Substitutions in a minibinder against a bacterial AMP-binding protein

Target, a bacterial AMP-binding protein: KDTLQIRDIPNGTEELLNWVNTHVNDRMLNVPGNKSIISYFDEVVSRQGNHVALVMNDLTMTYETLHNYVDAIAHMLLSNGVGKGQPVALITERSFEMIAAMLATVKVGASYIPIDIDFPKKRQGAILEDAKVTAVMSYGVEIETTLTVIQLENAKGFVESKENEQYD

Starting binder: SDEDIEKFYTNQFKYFKQTLEEFTPPDGESEMEKILLQAFAAAIAKNMDAPIAKKVIEEFLKELEDDDDS

Predicted complex (target, then binder):
């Protein structure tokens, strides 16, 4: 592929999305055809389910476990009315759940808006209002809002139950 | 304000870079790094005004090239 130049980045949103998919990953990823990132993730899980997908300090998470978190959170999103084309805020401590929520949002066709957990509550509220989000996903923090709050901590129990069933 | 919006998007770039460094295995063939890179870039492009998204992605690409020089 050609050397990337900053001036080659298009200004239109749809064109920018296409440019990103083609050029940001052209040195690292050759995704076949019209496959979505979630379809590619699913294929990696099927090949490498027991391999390490994520690390954080000394903690690790396998592809299979991450996939189970993504599915659980996708269900939570849909159950709360968050789906295709709808914006959802993400306000979390840094965590495996944060990563899983990003992928789950892509999976259901929604869009996520990360908001700094360290912003004052008033600033967080202003961003939520301006972005017209339909819900807030949270992890490790209390959110002051009238919007629906989807607590990502709730995904862990579902995932642990599923893994126990699978190891028999 | 415009200053708050710009700081918000600059913080998005910081979070993406930290997330890639913090959460992916330190292997150059990590499939997860590729997946997250595309997901982050798509989120920027989908959720931001195009001029702002372009600026954030340009800074992200510059940081990737500078890291490769070491």
């Amino acid at each position: 592929k050609d050397t990337l130049q900053i001036r080659d980045i298009p200004n239109g949103t749809e064109e920018l999305l296409n440019w990103v998919n083609t050029h940001v990953n052209d040195r690292m990823l050759n995704v076949p055809g019209n496959k979505s990132i979630i379809s590619y993730f699913d294929e990696v899980v099927s090949r490498q389910g027991n391999h390490v997908a994520l690390v954080m300090n000394d903690l690790t998470m396998t592809y299979e476990t991450l996939h189970n978190y993504v599915d659980a959170i996708a269900h939570m999103l849909l159950s709360n009315g968050v789906g295709k084309g709808q914006p959802v805020a993400l306000i979390t401590e840094r965590s495996f759940e944060m990563i899983a929520a990003m992928l789950a949002t892509v999976k259901v066709g929604a869009s996520y808006i990360p908001i700094d957990i360290d912003f004052p509550k008033k600033r967080q509220g202003a961003i939520l209002e301006d972005a017209k989000v339909t819900a807030v996903m949270s992890y490790g923090v209390e959110i002051e809002t009238t919007l629906t709050v989807i607590q990502l901590e709730n995904a862990k129990g579902f995932v642990e139950s599923k893994e126990n069933e699978q190891y028999d | 304000s415009d200053e708050d919006i710009e700081k918000f998007y600059t913080n998005q770039f910081k979070y993406f870079k930290q997330t890639l460094e913090e959460f992916t295995p330190p292997d150059g063939e990590s499939e997860m790094e590729k997946i997250l890179l595309q997901a982050f870039a798509a989120a920027i492009a989908k959720n931001m005004d195009a001029p702002i998204a372009k600026k954030v992605i340009e800074e992200f690409l510059k940081e990737l090239e500078d890291d490769d020089d070491s």

All structures and binding changes described here were computed from modelled interfaces, not measured.

1. The starting design was the first template, the best design so far on which a variant was built. In I35F+F40H+K62R, binder Ile35 had touched target Ile37, Tyr40 and Phe41, binder Phe40 target Met102, and binder Lys62 only grazed target Ile6. The variant showed essentially unchanged predicted binding and was set aside. The new Phe35 also reached target Leu29 and Leu103, and His40 hydrogen-bonded to target Tyr112, without net benefit.

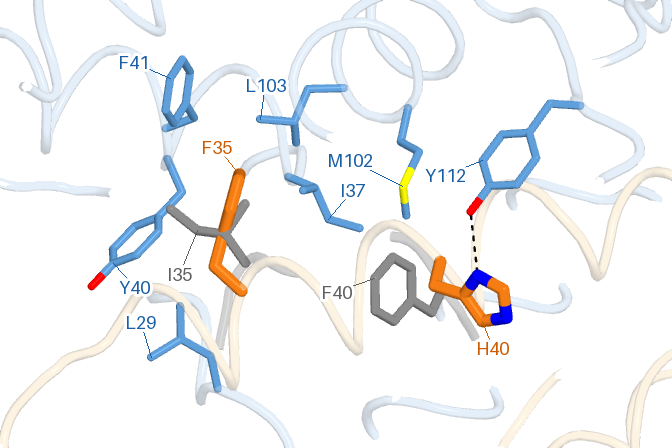
I35F and F40H near target Ile37, Phe41, Met102 and Tyr112, with old side chains gray, new ones orange and target residues blue. Dashes in these pictures mark polar contacts in a single prediction; only those that persist from model to model count as bonds in the text.

2. L36I+N47Y replaced Leu36, which rested on target Ile99, and Asn47, which hydrogen-bonded to target Ser111 and the Tyr112 backbone. This yielded a binder predicted to grip less firmly than the template, which stayed. No reliable pose emerged, so contacts could not explain the loss.

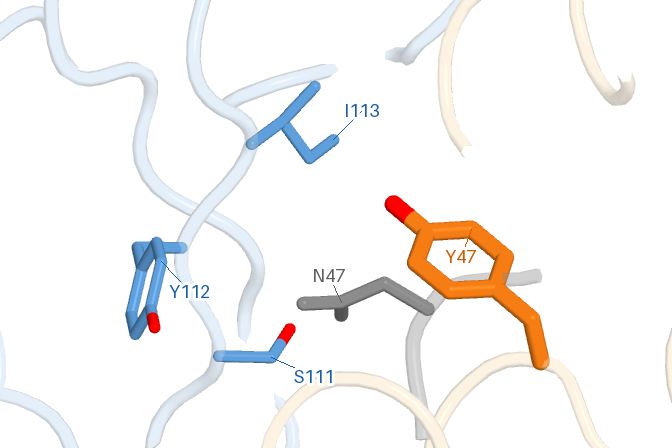
N47Y beside target Ser111, Tyr112 and Ile113.

3. F23Y+L36I+L61E again replaced binder Leu36, along with Phe23, which lay against target Met56, Phe96, Ile99 and their neighbors. Binder Leu61 had touched target Ile9 and Trp19. With these substitutions, predicted affinity fell, and the variant was dropped. Its placement was uncertain, but the recurrence of L36I suggested that a side chain branching close to the backbone fitted this helical position poorly.

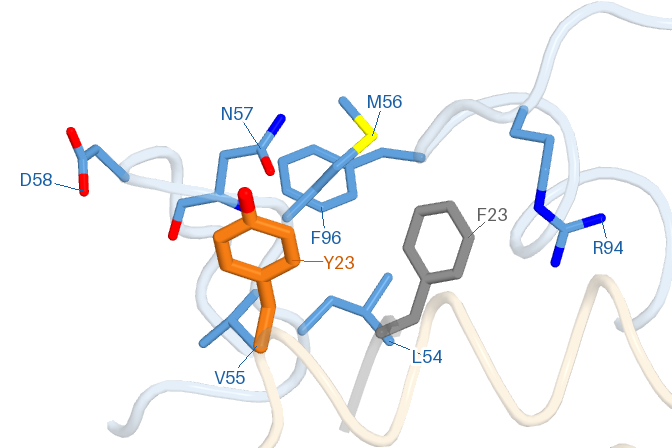
F23Y, laid onto the template's pose, near target Val55, Met56, Arg94 and Phe96.

4. In M32V+L36H+K54F, binder Met32 had sat among target Ala53, Leu54, Tyr63 and Leu66, binder Leu36 on target Ile99, and binder Lys54 had hydrogen-bonded to target Ile9 and Asn11. Once these were replaced, the modelled interaction weakened sharply, and the template stayed. No dependable pose was found. A shorter residue and a polar one may have suited this hydrophobic surface badly, though K54F could also have contributed.

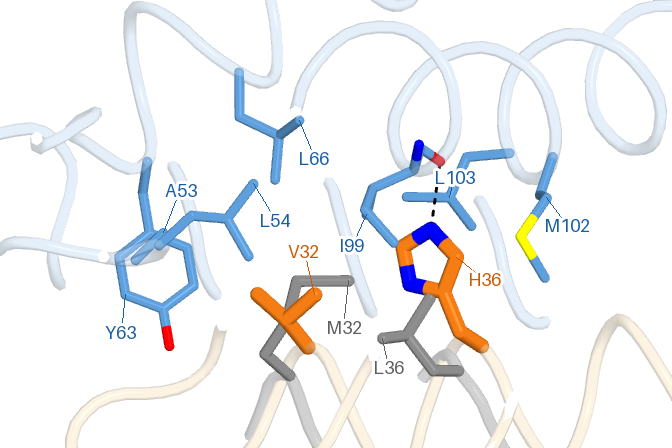
M32V and L36H near target Ala53, Tyr63, Leu66 and Ile99.

5. F8L+A42G+D68A changed Phe8, which touched target Ile113 and Ile127; binder Ala42, which brushed target Leu17; and binder Asp68, which had no lasting contact. According to the prediction, the variant bound much like the template, and it was not kept. Leu8 and Gly42 only skimmed the target, suggesting that close packing at position 8 was dispensable in this template.

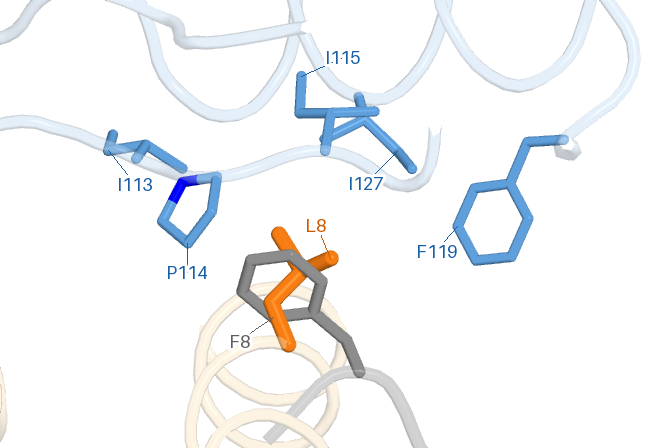
F8L near target Ile113, Pro114, Phe119 and Ile127.

6. In F40L+A41M+N47L, binder Phe40 had touched target Met102, binder Ala41 had grazed target Val20, and binder Asn47 had bonded to target Ser111 and Tyr112. The variant was predicted to engage about as strongly as the template, which remained. Leu40, Met41 and Leu47 met target Tyr112, Val20 and Ile113, respectively. Added nonpolar contact may have offset the lost hydrogen bonds.

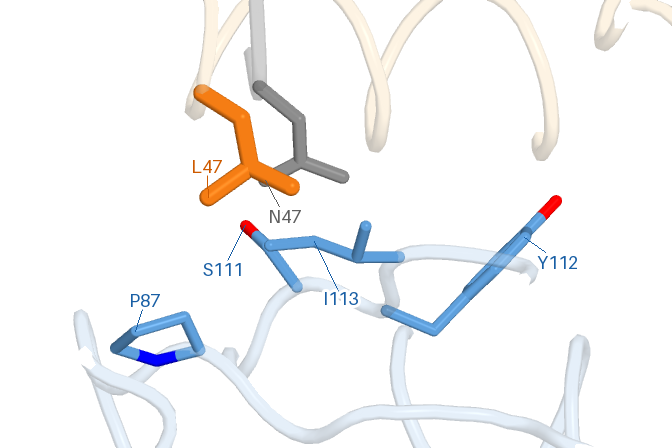
N47L near target Pro87, Ser111, Tyr112 and Ile113.

7. A42L+K46P altered two lightly engaged residues of the binder's second helix: Ala42, near target Leu17, and Lys46, near target Gly109 and Ala110. The variant showed greatly improved predicted binding and became the template. The binder shifted, with Leu42 against target Val20, Asn21 and Ile37, and Pro46 against target Leu17 and Ser111. Leucine plausibly filled space that alanine left empty, while proline may have reshaped the end of the helix. Neither was tested alone.

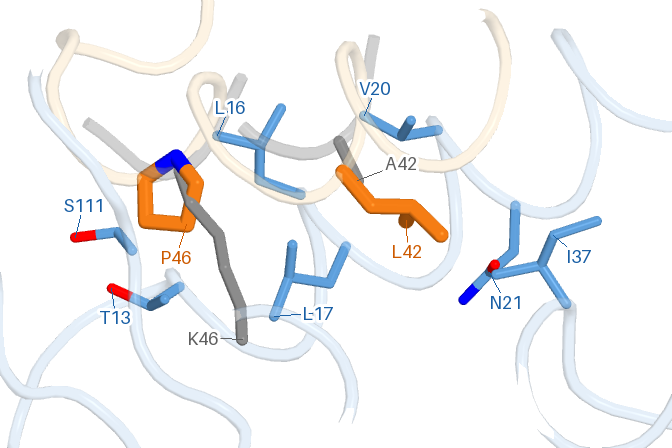
A42L and K46P near target Leu17, Val20, Asn21, Ile37 and Ser111.

8. In K34R+A50L+L61E, binder Lys34 had touched target Met28 and Leu29, binder Ala50 target Leu16, and binder Leu61 target Val24, Arg27 and Met28. The resulting binder was predicted to grip far less firmly and was discarded. The pose moved, Arg34 met target Pro32, and binder positions 50 and 61 lost steady contact. Extra bulk at 50, perhaps together with charge at 61, may have dislodged the third helix.

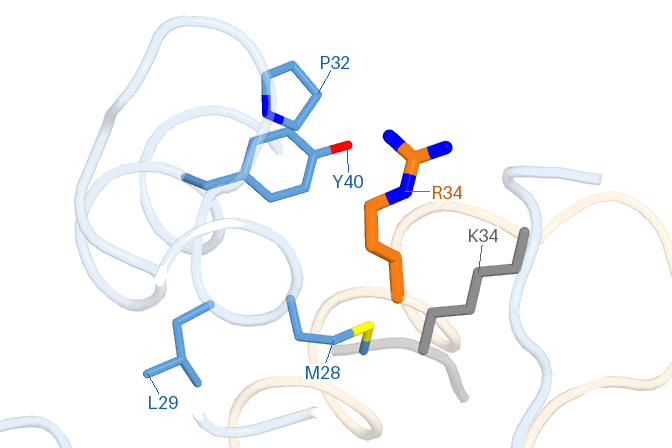
K34R near target Met28, Leu29, Pro32 and Tyr40.

9. A39W+K54F replaced Ala39, which faced target Met102, and Lys54, which lay along target Leu16 and Trp19. With both introduced, computed affinity fell steeply, and the template stayed. In a shifted pose, Trp39 contacted target Met102 and Tyr112, hydrogen-bonding to the former's backbone, while Phe54 met target Leu4. Tryptophan may have been too large for the site: a residue can gain contacts while displacing the rest of the binder.

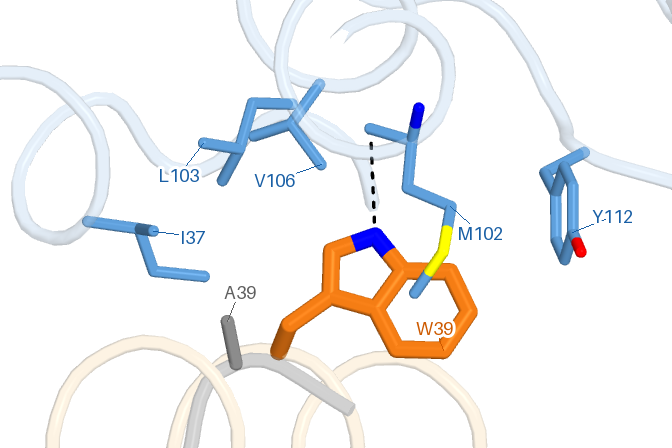
A39W near target Ile37, Met102, Leu103 and Tyr112.

10. In F23M+M32F+Q38S, binder Phe23 had covered the patch around target Phe96 and Ile99, binder Met32 had touched target Phe41, Ala53, Tyr63 and Leu66, and binder Gln38 target Val24, Asn25 and Ile37. Once these were substituted, the predicted interaction strengthened, giving a new template. Met23 kept a backbone hydrogen bond to target Val55, Phe32 kept the same neighbors, and Ser38 let go of target Asn25. A ring at 32 may have filled its partly aromatic pocket better, although the credit could not be divided.

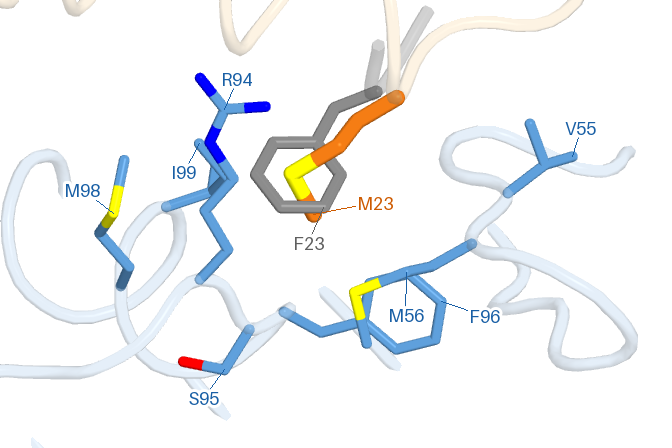
F23M near target Val55, Ser95, Phe96 and Ile99.

11. F8Y+K34R changed Phe8, by then only brushing target Pro114, and Lys34, which touched target Met28. According to the prediction, binding was about the same, so the template remained. Tyr8 hydrogen-bonded to the target Pro114 backbone and touched target Phe119 and Ile127, while Arg34 stayed on target Met28. The new bond may merely have repaid the cost of stripping water from the hydroxyl.

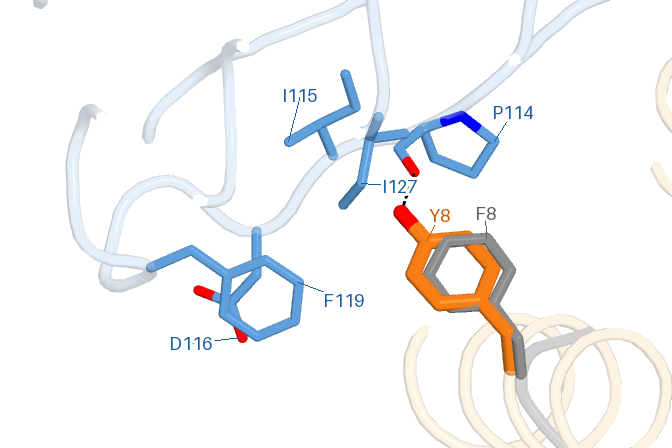
F8Y near target Pro114, Phe119 and Ile127.

12. In Q12R+M48L+D49S, binder Gln12 had rested on target Pro114, while in a binder loop Met48 grazed target Leu16 and Asp49 had no stable partner. The variant was predicted to engage more strongly than the template and replaced it. Arg12 added a salt bridge to target Asp116, and binder Phe8 settled against target Ile113, Ile115 and Phe119. Neither new loop residue held a contact, making the charge pair the likeliest explanation, though it was not isolated.

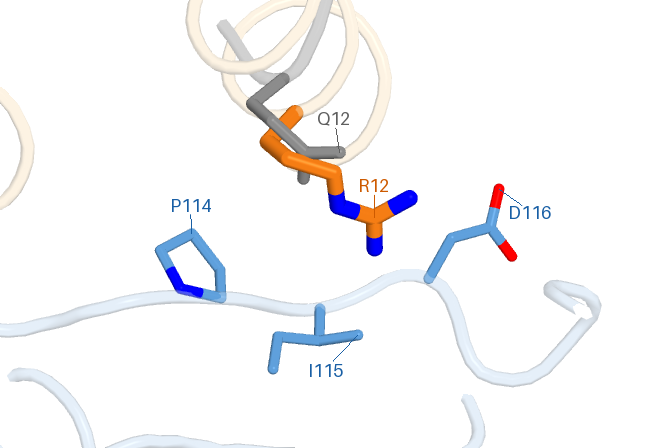
Q12R beside target Pro114, Ile115 and Asp116.

13. In E22L+A43D+E58Q, binder Glu22 had formed a salt bridge with target Arg94, binder Ala43 had sat against target Tyr112 with a backbone hydrogen bond, and binder Glu58 had touched target Trp19. The variant showed much reduced predicted binding and was rejected. The binder moved, bringing Leu22 to target Val55, Met56, Arg94 and Ile99, while Asp43 lost contact and Gln58 only grazed target Thr13. The bridge to target Asp116 also broke. A carboxylate in alanine's snug site, the lost charge at 22, or both could have been responsible.

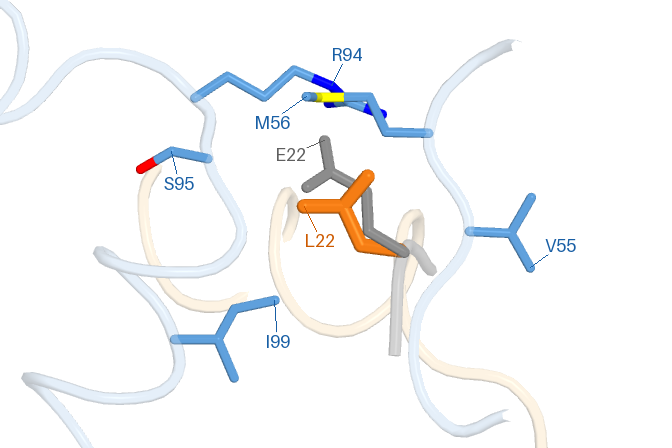
E22L, with the old binder laid onto the new pose, near target Val55, Met56, Arg94 and Ile99.

14. G28A+I52V+E58D changed binder Gly28 and Ile52, neither in steady contact, and Glu58, which lay on target Trp19. This yielded a binder expected to grip about as firmly, and it was not adopted. The shorter Asp58 hardly reached target Trp19, suggesting that this contact contributed little.

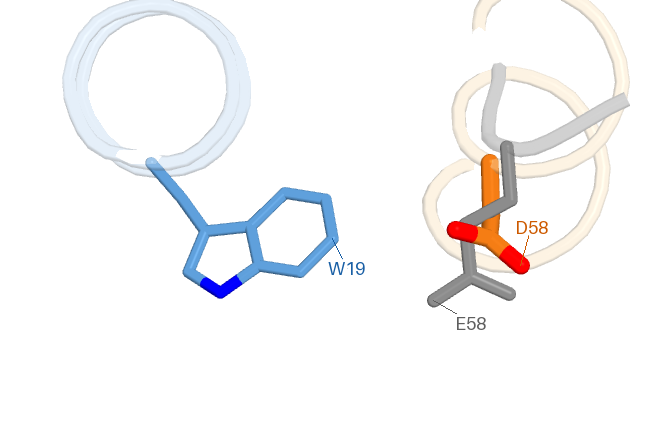
E58D beside target Trp19.

15. In K34R+A45L, binder Lys34 had hydrogen-bonded to the target Asp26 backbone and lain along target Arg27, Met28 and Leu29, while binder Ala45 touched target Leu16. With the pair introduced, predicted affinity held steady, and the template stayed. Arg34 lost the hydrogen bond but kept target Arg27 and Leu29, and Leu45 found no partner beyond target Leu16. Both sites seemed to tolerate the added bulk.

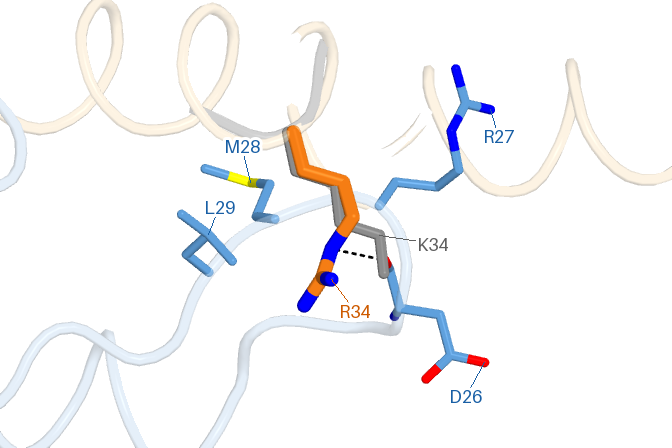
K34R near target Asp26, Arg27, Met28 and Leu29.

16. T24V+A43G replaced Thr24, which skimmed target Ala53 and Leu54, and Ala43, which met target Tyr112. Once these were introduced, the modelled interaction persisted largely unaltered, and neither was carried forward. Val24 remained peripheral, and Gly43 lost the packing but kept the backbone bond to target Tyr112. That bond may have mattered more than alanine's methyl group.

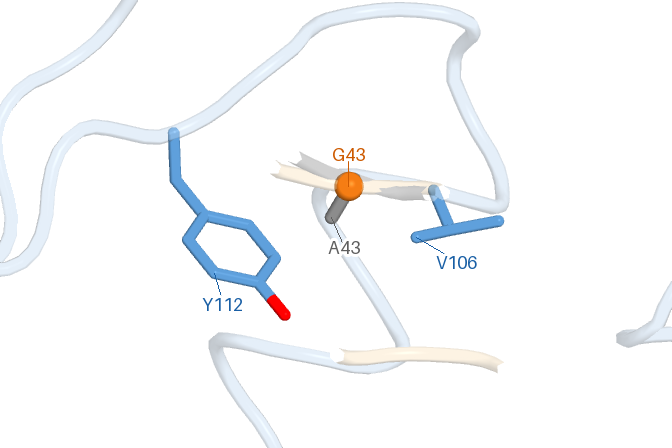
A43G near target Val106 and Tyr112.

17. In E22R+A39R, binder Glu22 had paired with target Arg94, and binder Ala39 had nestled against target Ile37 and Met102. According to the prediction, the variant bound worse than the template, which was kept. Arg22 lost the salt bridge and only brushed target Val55. Arg39 bonded to the target Ile37 backbone and extended to target Ile38 and Leu103. Reversing the charge at 22 and placing a large charged group among nonpolar residues were both plausible costs.

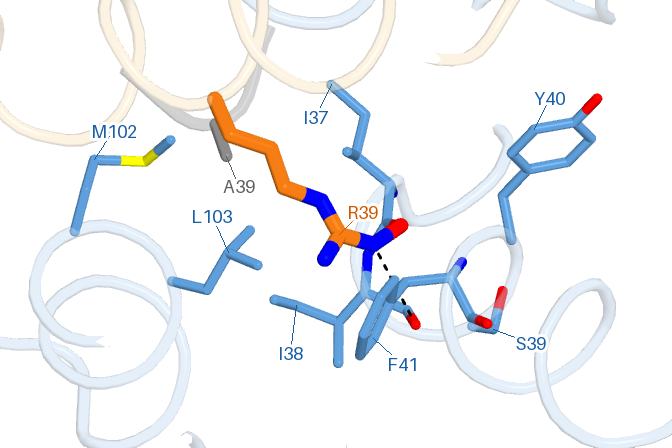
A39R near target Ile37, Ile38, Met102 and Leu103.

18. In F8Y+R12E+P25A, binder Phe8 had touched target Ile113, Ile115, Phe119 and Ile127, binder Arg12 had paired with target Asp116, and binder Pro25 had covered target Val52, Ala53 and Val55. The variant was predicted to engage less strongly and was dropped. Tyr8 and Ala25 hydrogen-bonded to the target backbone at Pro114 and Ala53, respectively, but Glu12 brought negative charge close to target Asp116. Since F8Y had been tolerated earlier, repulsion was the likeliest cause, possibly compounded by losing the proline.

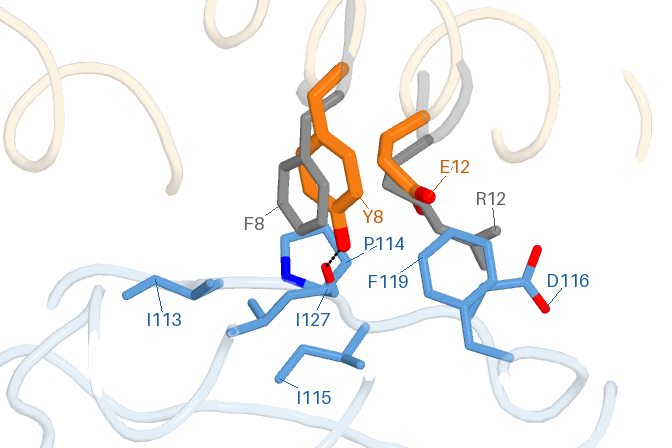
F8Y and R12E near target Pro114, Asp116, Phe119 and Ile127.

19. I57L+L61E replaced Ile57, which touched target Trp19 and Val20, and Leu61, which touched target His23, Val24 and Met28. The variant showed about the same predicted binding, and the template remained. Leu57 moved to target Leu16, and Glu61 kept only target His23. This tolerance suggested that the earlier losses involving L61E owed more to the accompanying substitutions, although the templates differed.

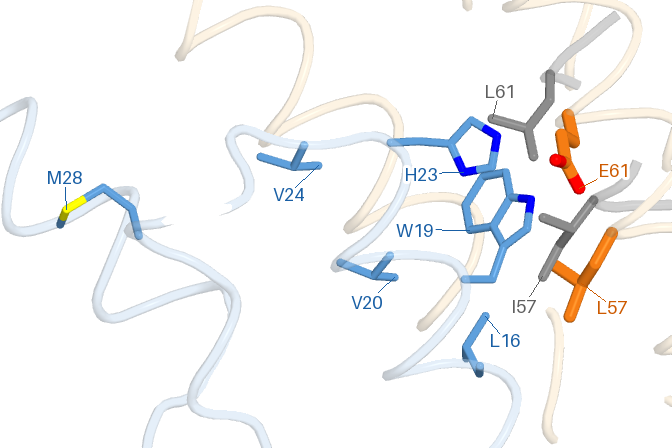
I57L and L61E near target Leu16, Trp19, His23 and Met28.

The best design overall was variant 12, which carried A42L+K46P, F23M+M32F+Q38S and Q12R+M48L+D49S. It was predicted to bind far better than the starting design, with a confidently modelled interface.

Final binder: SDEDIEKFYTNRFKYFKQTLEEMTPPDGESEFEKILLSAFALAIAPNLSAPIAKKVIEEFLKELEDDDDS

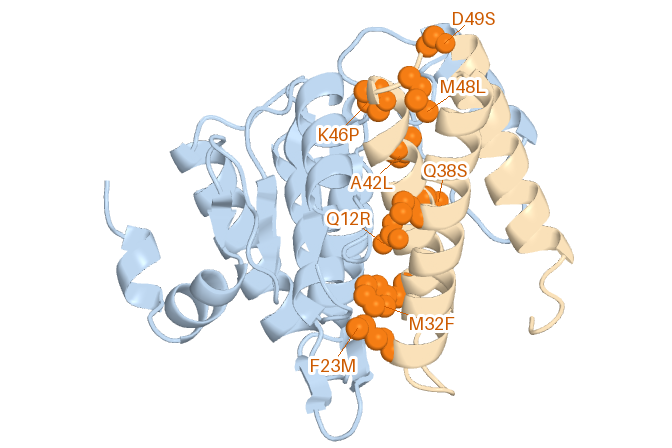
The final complex, with the target pale blue, the binder pale orange and side chains that differ from the start as orange spheres.

The predictions favored a hydrophobic face on the binder's second helix, sized to fit the target. Binder Phe32 occupied the pocket of target Phe41, Tyr63 and Leu66, binder Ile35 lay on target Ile37 and Tyr40, and binder Leu36 met target Ile99 and Leu103. Leucine at 42 and proline at 46, reaching target Leu17 and Ser111 respectively, together gave the largest predicted gain. Small residues suited binder positions 39 and 43, where the helix ran close to target Met102 and Tyr112.

On the first helix, the predictions favored complementary charges: arginine at 12 opposite target Asp116, and glutamate at 22 opposite target Arg94. They also favored a nonpolar residue at 23, with its backbone bonded to target Val55. Binder positions 8, 34, 40, 47, 57 and 61 contacted the target but tolerated some substitution.

The changes to avoid, according to these predictions, were reversing either charge, replacing binder Leu36, adding bulk at 39 or 50, and placing aspartate at 43 or phenylalanine at 54. Each was inferred from variants with several substitutions. Extra contacts alone often brought no predicted benefit, so a new side chain was best judged by how the whole interface responded.